Mutating an antibody Fv against a Mycobacteriaceae ribonuclease

The antibody covered a helix on this Mycobacteriaceae ribonuclease, where alanines and a leucine lay among acidic side chains, along with the glycine- and proline-rich loop after it and an aspartate on a nearby loop. All structures and outcomes here were computed rather than measured, and real binding may differ.

Target: MRMLMATALMCGLIVGCTPAGECSLAKLPPEVAATVDLIEAGGPFPHPRNDGTTFGNYEGRLPAHERGYYREYTVPTPGLRHRGTRRIVAGGDPPDFYYTDDHYESFCQIGIA

Starting Fv: VH: QVQLQQSGSEMARPGASVKLPCKASGDIGSTPTLHWVKQRHGHGPEWIGNIVAVLGFYNYAEKFKNKVTLTVDRSSRTVYMHLSRLTSEDSAVYYCTRPPRYRPFAYWGQGTSLTVSS VL: DILMTQTPLSLPVSLGDQASISCRSSQNLLRNNGNDSLEWYLQRPGQSPKLLIYKASRRASGVPDRFSGSGSGTDFTLKISRVEAEDLGIYYCFQNVGSPFTFGGGTKLEIK

The two are predicted to dock like this:
């Protein structure tokens, strides 16, 4: 009843386990919503060399999928001249959106409804 | 019920400038990305550019970058398209539009018909 | 710029006919997320364009199932299984993969 049970409760069996780190778009910085809009519009993006590139999910923090399923996008931080630590990872069709403000160390799934 | 409100008709003389509004209203959610499209009579549409004001980010097709300036009044949720040094080639219908979200529908204004004549 | 070429330029039909419209792009429209960023619009006389199909094959809300989109990469097709009077107008394909975003030249669907 090892890590596989805990993983199944976190990933596949939602009844006894809420998805960890769900977040409301209305409570996130406004740059997050603007970045979601850009992703849905297909750009153009503020950091074209980085935005839309593959996110590998090597640490398994997001649900497992084939290579190329997840794409990462910069969420600009006001006042920074560099990309900062805010990102959206998007995958699927329609896409699920995952937000990080700590450079992929943790995510919350954006509730868009 | 999302609406993009544009003025109906605008008249201008060659060499002048004009400012075309697009006001977003209804249950549109957070700050939208708005795009602009030009359509001359008898021609297909052309993408002009878009505005993402919250990111300080404006994009223009190369053809339009010296003709068009986009500005926003966030308090009124209105985007303005400024056209400068008007010629008869600027006579067209100008649409503002919001591209599809992952929900499968798009919102278009009804268009502003601009006539540039002496 | 990505060139979008539509054929035919004019498509005369009788009501009830099947119609097929082709769109070819000068570059691959397949995004890294596995979706083709190809849309179809109908513009009826005196109206703004109306979204019919997005992501090459997905019908927009309220679009009848007689409309279908297919294709991938550089070759795309819009089909109308039985043309009705409300389907008349000019059809445009559109790409949003590369800036500037571009439309096809249009296909006019009209009665014989």
């Amino acid at each position: 009843m090892r890590m596989l049970m805990a993983t199944a409760l976190m990933c596949g069996l939602i009844v006894g386990c809420t998805p960890a780190g769900e977040c409301s778009l209305a409570k996130l910085p406004p740059e997050v919503a603007a970045t979601v809009d850009l992703i849905e519009a297909g750009g153009p993006f503020p950091h074209p060399r980085n935005d839309g590139t593959t996110f590998g999910n090597y640490e398994g923090r997001l649900p497992a999928h084939e290579r190329g399923y997840y794409r990462e996008y910069t969420v600009p931080t006001p006042g920074l001249r560099h990309r900062g630590t805010r990102r959206i990872v998007a995958g699927g069709d329609p896409p699920d959106f995952y937000y990080t403000d700590d450079h992929y160390e943790s995510f919350c799934q954006i509730g868009i409804a | 019920q999302v609406q993009l409100q544009q003025s109906g008709s605008e008249m201008a003389r060659p060499g002048a400038s004009v400012k075309l509004p697009c006001k977003a209203s209804g249950d549109i959610g957070s700050t939208p990305t708005l795009h602009w499209v030009k359509q001359r009579h008898g021609h297909g549409p052309e993408w002009i550019g878009n505005i993402v004001a919250v990111l300080g980010f404006y994009n223009y097709a190369e053809k339009f970058k010296n003709k068009v300036t986009l500005t926003v009044d966030r308090s009124s949720r209105t985007v303005y398209m400024h056209l400068s040094r008007l010629t008869s080639e600027d006579s067209a219908v100008y649409y503002c539009t919001r591209p599809p979200r992952y929900r499968p529908f798009a919102y278009w204004g009804q268009g502003t018909s601009l006539t540039v004549s002496s | 710029d990505i060139l979008m070429t539509q054929t035919p330029l004019s498509l005369p039909v009788s009501l009830g006919d099947q119609a097929s419209i082709s769109c070819r792009s000068s570059q691959n429209l397949l995004r890294n997320n596995g979706n083709d960023s190809l849309e179809w619009y109908l513009q009826r006389p005196g109206q703004s364009p109306k979204l019919l199909i997005y992501k090459a094959s997905r019908r927009a809300s309220g679009v009848p199932d007689r409309f279908s989109g297919s294709g991938s990469g550089t070759d795309f097709t819009l089909k109308i299984s039985r043309v009705e009077a409300e389907d008349l107008g000019i059809y445009y394909c559109f790409q949003n993969v590369g800036s500037p975003f571009t439309f096809g030249g249009g296909t006019k669907l009209e009665i014989k």

Numbering is sequential along each chain, with no antibody scheme applied. Each mutant was built on and compared with the baseline, the best design up to that point.

1. Introducing lysine in place of heavy-chain Arg101 and tryptophan in place of heavy-chain Tyr102 greatly decreased predicted affinity. In CDR-H3, the arginine had formed a salt bridge with target Asp37, while the tyrosine lay against target Glu40, Phe97 and Ile112 and hydrogen-bonded to Glu40 through its backbone. The mutant could not be placed reliably on the target, so its contacts offered no explanation.

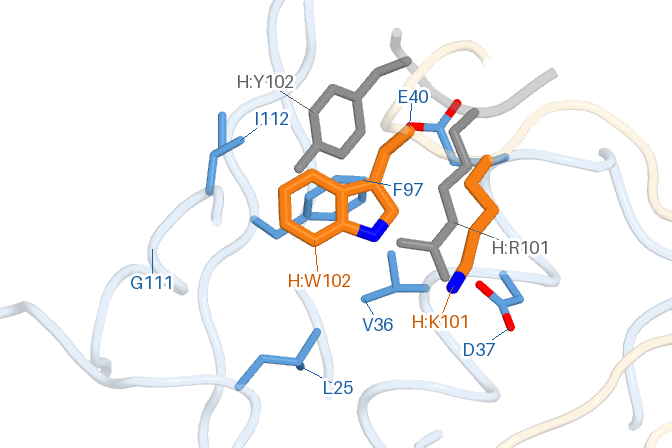
Heavy-chain tryptophan in place of Tyr102 and lysine in place of Arg101 near target Asp37, Glu40 and Phe97, with old side chains gray, new ones orange and target residues blue. Only one of the repeated predictions is pictured each time, with dashes for its possible hydrogen bonds; the text goes by what most predictions agree on, which may be fewer bonds.

2. With asparagine in place of heavy-chain Tyr102 and tryptophan in place of light-chain Phe101, the Fv was predicted to bind tighter. The asparagine only grazed target Glu40 and Asp93 to Pro95. The tryptophan, in CDR-L3, kept the packing on target Gly43 and Pro44, and light-chain Asn35 gained a hydrogen bond to target Asp93. A broader ring may have covered the glycine and proline better, though neither mutation was tested alone. Both entered the baseline.

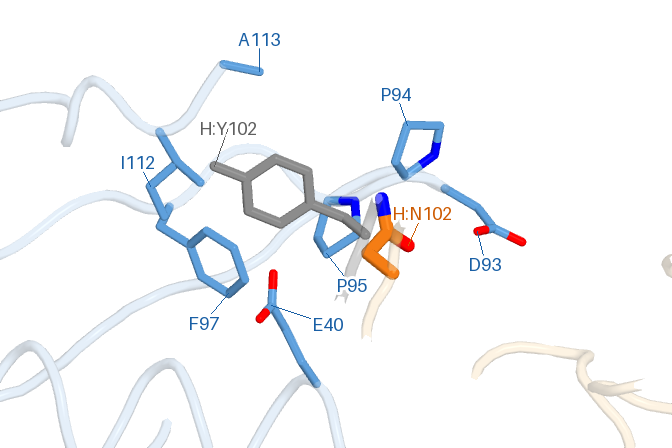
Asparagine in place of heavy-chain Tyr102, near target Glu40, Asp93 and Phe97.

3. The Fv was given arginine in place of heavy-chain Asn50 and lysine in place of light-chain Arg58. Its modelled grip loosened sharply. The CDR-H2 asparagine had brushed target Pro44, and the CDR-L2 arginine had paired with target Asp93. Crowding near the proline or a poorer salt bridge was conceivable, but no dependable bound structure emerged to check either idea.

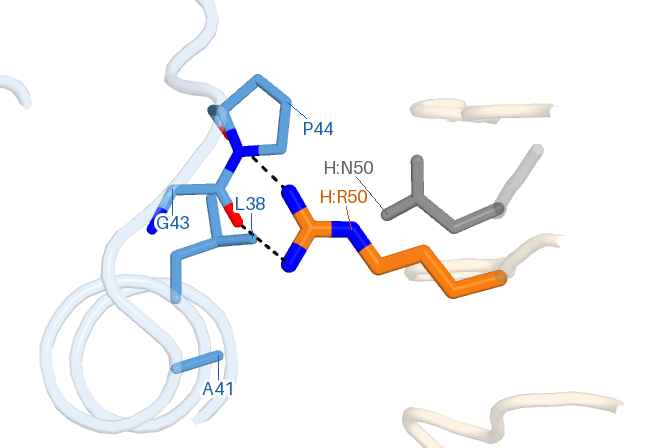
Arginine in place of heavy-chain Asn50, near target Leu38 and Pro44.

4. The heavy-chain mutant with arginine in place of Thr33, isoleucine in place of Val54 and arginine in place of Asn102 looked like a far worse binder than the baseline in the prediction. Arg33 gained a salt bridge to target Asp37, and Arg102 hardly reached target Glu40. Where Val54 had covered target Pro30, Glu31 and Ala34, isoleucine met only Pro30. Heavy-chain Trp47 and Asn59 lost their packing on target Pro44, and light-chain Asn35 its bond to target Asp93, suggesting that added bulk had shifted the Fv.

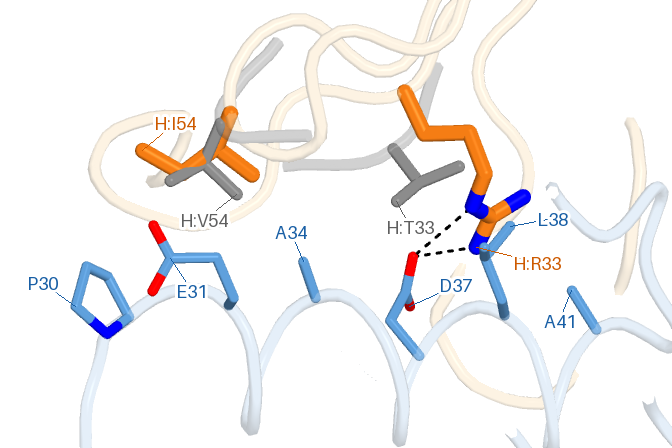
Heavy-chain isoleucine in place of Val54 and arginine in place of Thr33, near target Pro30, Ala34 and Asp37.

5. With alanine in place of heavy-chain Val54 and proline in place of light-chain Lys55, the modelled Fv seemed to bind much less strongly than the baseline. Alanine only skimmed the valine's patch of target Pro30, Glu31 and Ala34, and proline gave up the lysine's salt bridge to target Asp93. Either loss could have mattered.

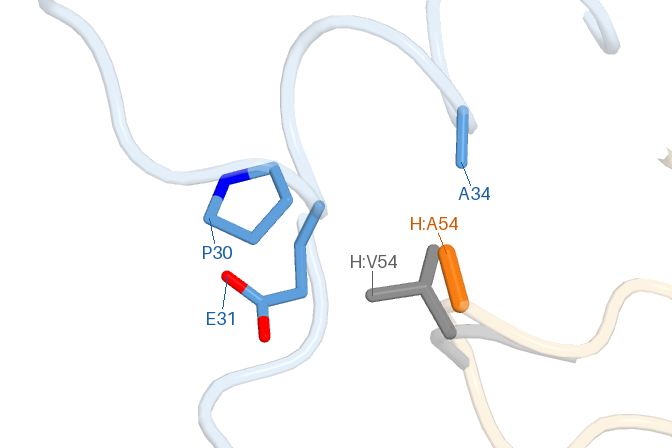
Alanine in place of heavy-chain Val54, near target Pro30, Glu31 and Ala34.

6. Once asparagine stood in place of heavy-chain Thr33 and glycine in place of light-chain Asn32, the predicted interaction strengthened. In CDR-H1, faint contact with target Asp37 and Leu38 became faint contact with Leu38, Ala41 and Gly43. In CDR-L1, packing on target Arg71 dwindled to a graze of Gly68 and Arg71. These contacts did not explain the gain. Both mutations were carried forward.

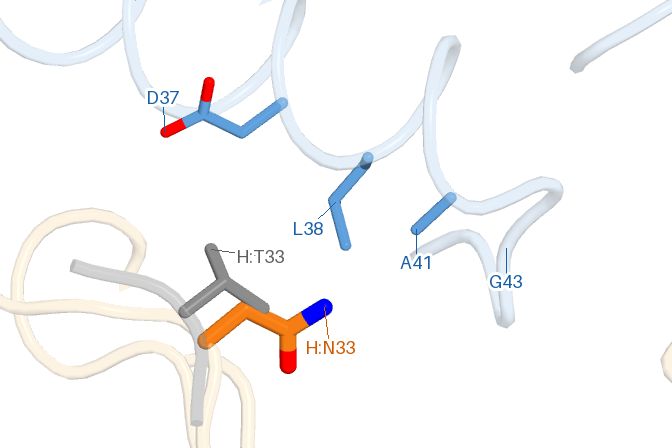
Asparagine in place of heavy-chain Thr33, near target Leu38, Ala41 and Gly43.

7. Introducing lysines in place of heavy-chain Pro100 and Arg101 increased computed affinity. The proline had lightly touched target Glu40 and Ala41, whereas Lys100 made no lasting contact. Lys101 kept the arginine's packing on target Glu40 but not its contact with Ala41 or salt bridge to Asp37. Heavy-chain Arg103 also lost a salt bridge, to target Glu40, while heavy-chain Pro99 settled onto target Ala41. Perhaps a better-seated CDR-H3 outweighed the lost charge pairs. This became the baseline.

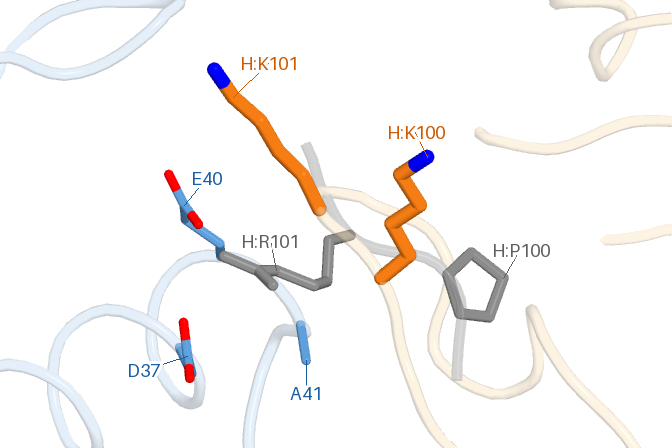
Lysines in place of heavy-chain Pro100 and Arg101, near target Asp37, Glu40 and Ala41.

8. After serines were put in place of heavy-chain Leu55 and Lys101, the Fv was expected to bind far more loosely. The CDR-H2 leucine had rested on target Glu31, Ala34, Leu38 and Pro76, a mostly nonpolar patch that the small, polar serine left. Ser101 retained only glancing contact with target Glu40 and Ala41. Heavy-chain Val52 gained packing on target Leu38, and heavy-chain Arg98 a salt bridge to target Asp37, apparently too little to compensate.

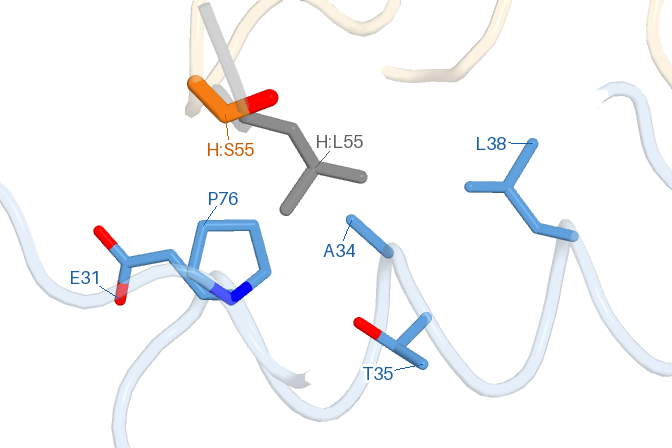
Serine in place of heavy-chain Leu55, near target Ala34, Leu38 and Pro76.

9. The heavy chain received tyrosine in place of Thr31 and valine in place of Asn59. The predicted grip loosened. The threonine had sat against target Pro30 and Ala34 and hydrogen-bonded to Asp37; tyrosine, possibly too large for that spot, held none of them. Valine met target Pro44 more fully than asparagine had, joined by heavy-chain Asn50, but heavy-chain Pro99 lost its packing on target Ala41.

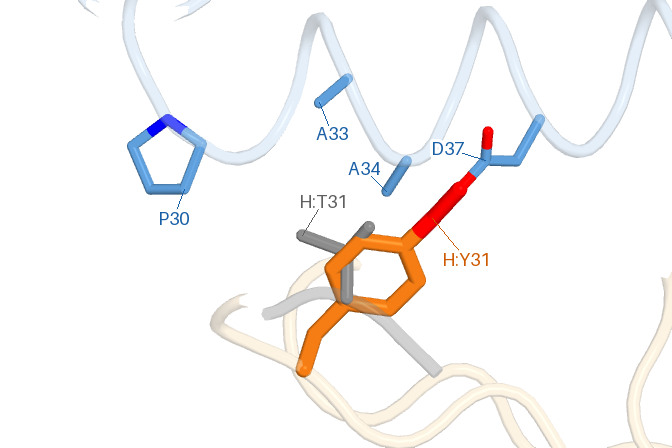
Tyrosine in place of heavy-chain Thr31, near target Pro30, Ala34 and Asp37.

10. The mutant with glycine in place of heavy-chain Arg98 and phenylalanine in place of light-chain Arg31 looked neither better nor worse in the prediction, so the baseline stayed. Arg98 had only brushed target Asp37, while Arg31 had lain against target Gly42 and hydrogen-bonded to its backbone. Neither replacement kept a contact, and light-chain Asn96 lost its bond to the backbone of target Ala41. Such bonds may have added little, since water competes for them.

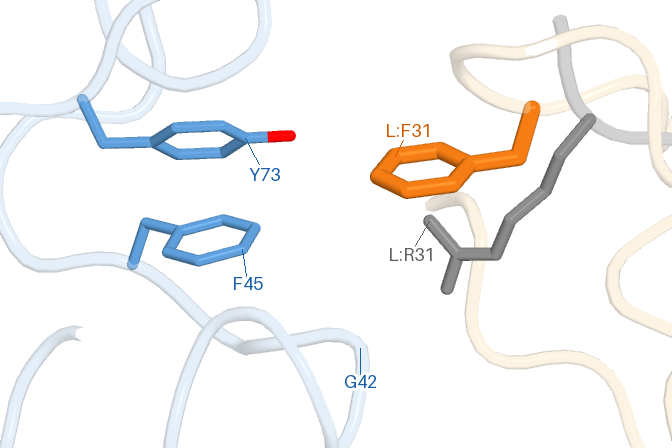
Phenylalanine in place of light-chain Arg31, near target Gly42, Phe45 and Tyr73.

11. With threonine in place of heavy-chain Phe57 and lysine in place of light-chain Arg31, the modelled Fv seemed to bind less strongly than the baseline. The CDR-H2 ring had spanned target Pro44, Phe45 and Pro46, but threonine reached only Pro46. Lysine lost the hydrogen bond to target Gly42 and scarcely touched it. Since mutant 10 had tolerated losing that bond, the missing ring was the likelier cause.

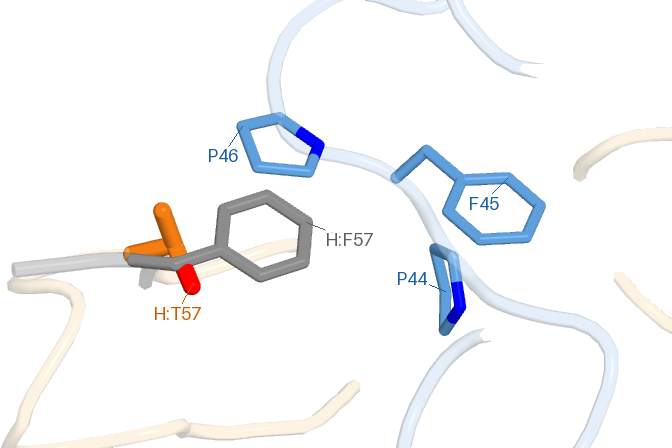
Threonine in place of heavy-chain Phe57, near target Pro44, Phe45 and Pro46.

12. Once the heavy chain had tyrosine in place of Leu55, isoleucine in place of Phe57 and methionine in place of Asn59, the computed interaction weakened greatly. Tyrosine kept the leucine's contacts, reached target Pro46 and hydrogen-bonded to target Thr35, and methionine lay more fully on target Pro44. Isoleucine, however, held only Pro46 of the ring's patch, and heavy-chain Thr31 lost its packing on target Ala34. Aromatic faces stack well on prolines, so the lost Phe57 was again a suspect, though not an isolated one.

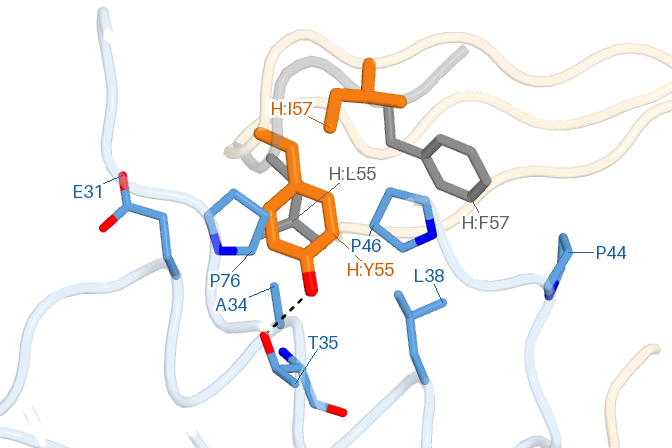
Heavy-chain tyrosine in place of Leu55 and isoleucine in place of Phe57, near target Thr35, Leu38, Pro44 and Pro46.

13. Introducing aspartate in place of Ser30, arginine in place of Tyr58 and tyrosine in place of Asn102 into the heavy chain left predicted affinity about unchanged. Positions 30 and 58 had no stable target contact before or after. Tyr102 leaned on target Glu40, replacing the asparagine's backbone-to-backbone hydrogen bond, while heavy-chain Lys101 traded its Glu40 packing for a backbone bond with target Ala41. None of the mutations was kept.

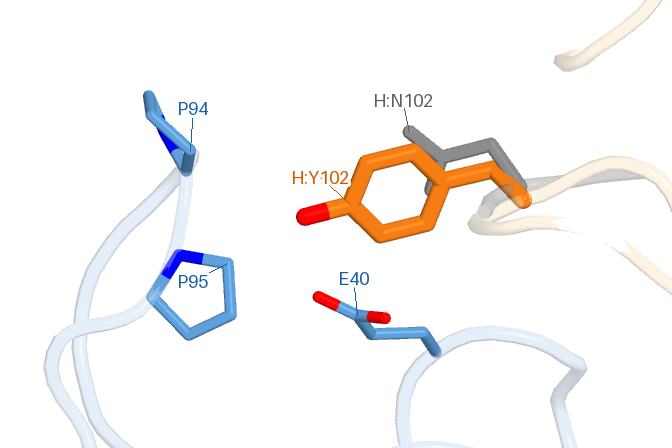
Tyrosine in place of heavy-chain Asn102, near target Glu40, Pro94 and Pro95.

14. After the heavy chain took asparagine in place of Ile28, aspartate in place of Gly56 and tyrosine in place of Asn102, the Fv was predicted to bind tighter. Tyr102 and Lys101 repeated the exchange seen in mutant 13, and heavy-chain Thr31 lost its packing on target Ala34. Positions 28 and 56 had no lasting target contact in either form, so the contacts left the gain unexplained; loop shape or overall charge may have contributed. All three mutations were kept.

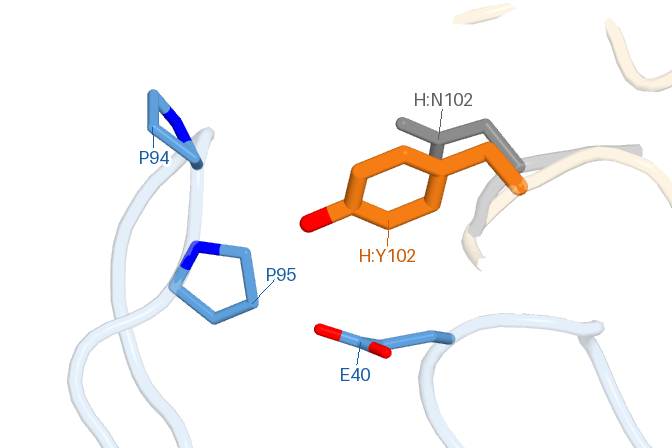
Tyrosine in place of heavy-chain Asn102, shown with target Glu40, Pro94 and Pro95.

15. The Fv was given arginine in place of heavy-chain Tyr102 and glycine in place of light-chain Arg31. Its modelled grip stayed about the same. Position 102 exchanged packing on target Glu40 for a salt bridge with target Asp93, and the glycine gave up the hydrogen bond to target Gly42, which again appeared dispensable. The baseline stood.

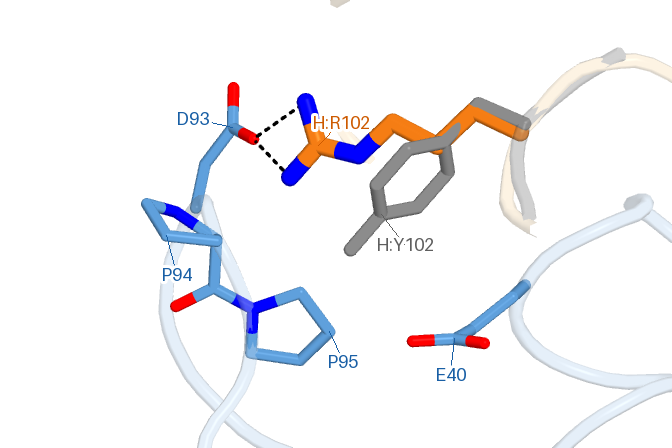
Arginine in place of heavy-chain Tyr102, near target Glu40 and Asp93.

Mutant 14 was the best overall, predicted to bind far better than the starting Fv, with a confidently modelled interface. It carried heavy-chain Asn28, Asn33, Asp56, Lys100 and Lys101 and light-chain Gly32 and Trp101, with heavy-chain Tyr102 restored.

Final Fv: VH: QVQLQQSGSEMARPGASVKLPCKASGDNGSTPNLHWVKQRHGHGPEWIGNIVAVLDFYNYAEKFKNKVTLTVDRSSRTVYMHLSRLTSEDSAVYYCTRPKKYRPFAYWGQGTSLTVSS VL: DILMTQTPLSLPVSLGDQASISCRSSQNLLRGNGNDSLEWYLQRPGQSPKLLIYKASRRASGVPDRFSGSGSGTDFTLKISRVEAEDLGIYYCFQNVGSPWTFGGGTKLEIK

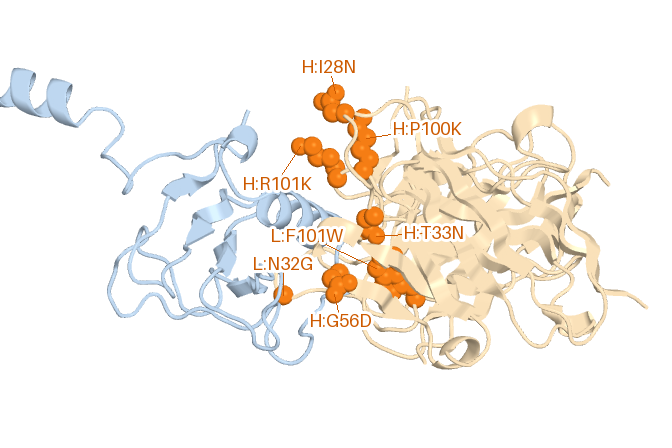
The final complex, with the target pale blue, the Fv pale orange and side chains that differ from the start as orange spheres.

Because mutations always came in groups, preferences at single positions remained inferences. The predictions favored a nonpolar heavy-chain CDR-H2: a compact Val54 on target Pro30, Glu31 and Ala34, an aliphatic Leu55 reaching target Leu38 and Pro76, and an aromatic Phe57 across target Pro44 to Pro46. Heavy-chain Trp47 and light-chain Trp101 added rings against target Pro44. Light-chain Lys55 and Arg58 supplied positive charge, and light-chain Asn35 a hydrogen bond, to target Asp93, while CDR-H3 lay along target Glu40 and Ala41.

Heavy-chain position 102 and light-chain position 31 tolerated quite different side chains. Designs fared worse when they shrank the CDR-H2 hydrophobic residues, altered the light-chain charges facing target Asp93, or put bulky residues at heavy-chain positions 31, 33 or 50. On the whole, the predictions favored preserving the fit over the helix and proline-rich loop above adding salt bridges or hydrogen bonds at its expense.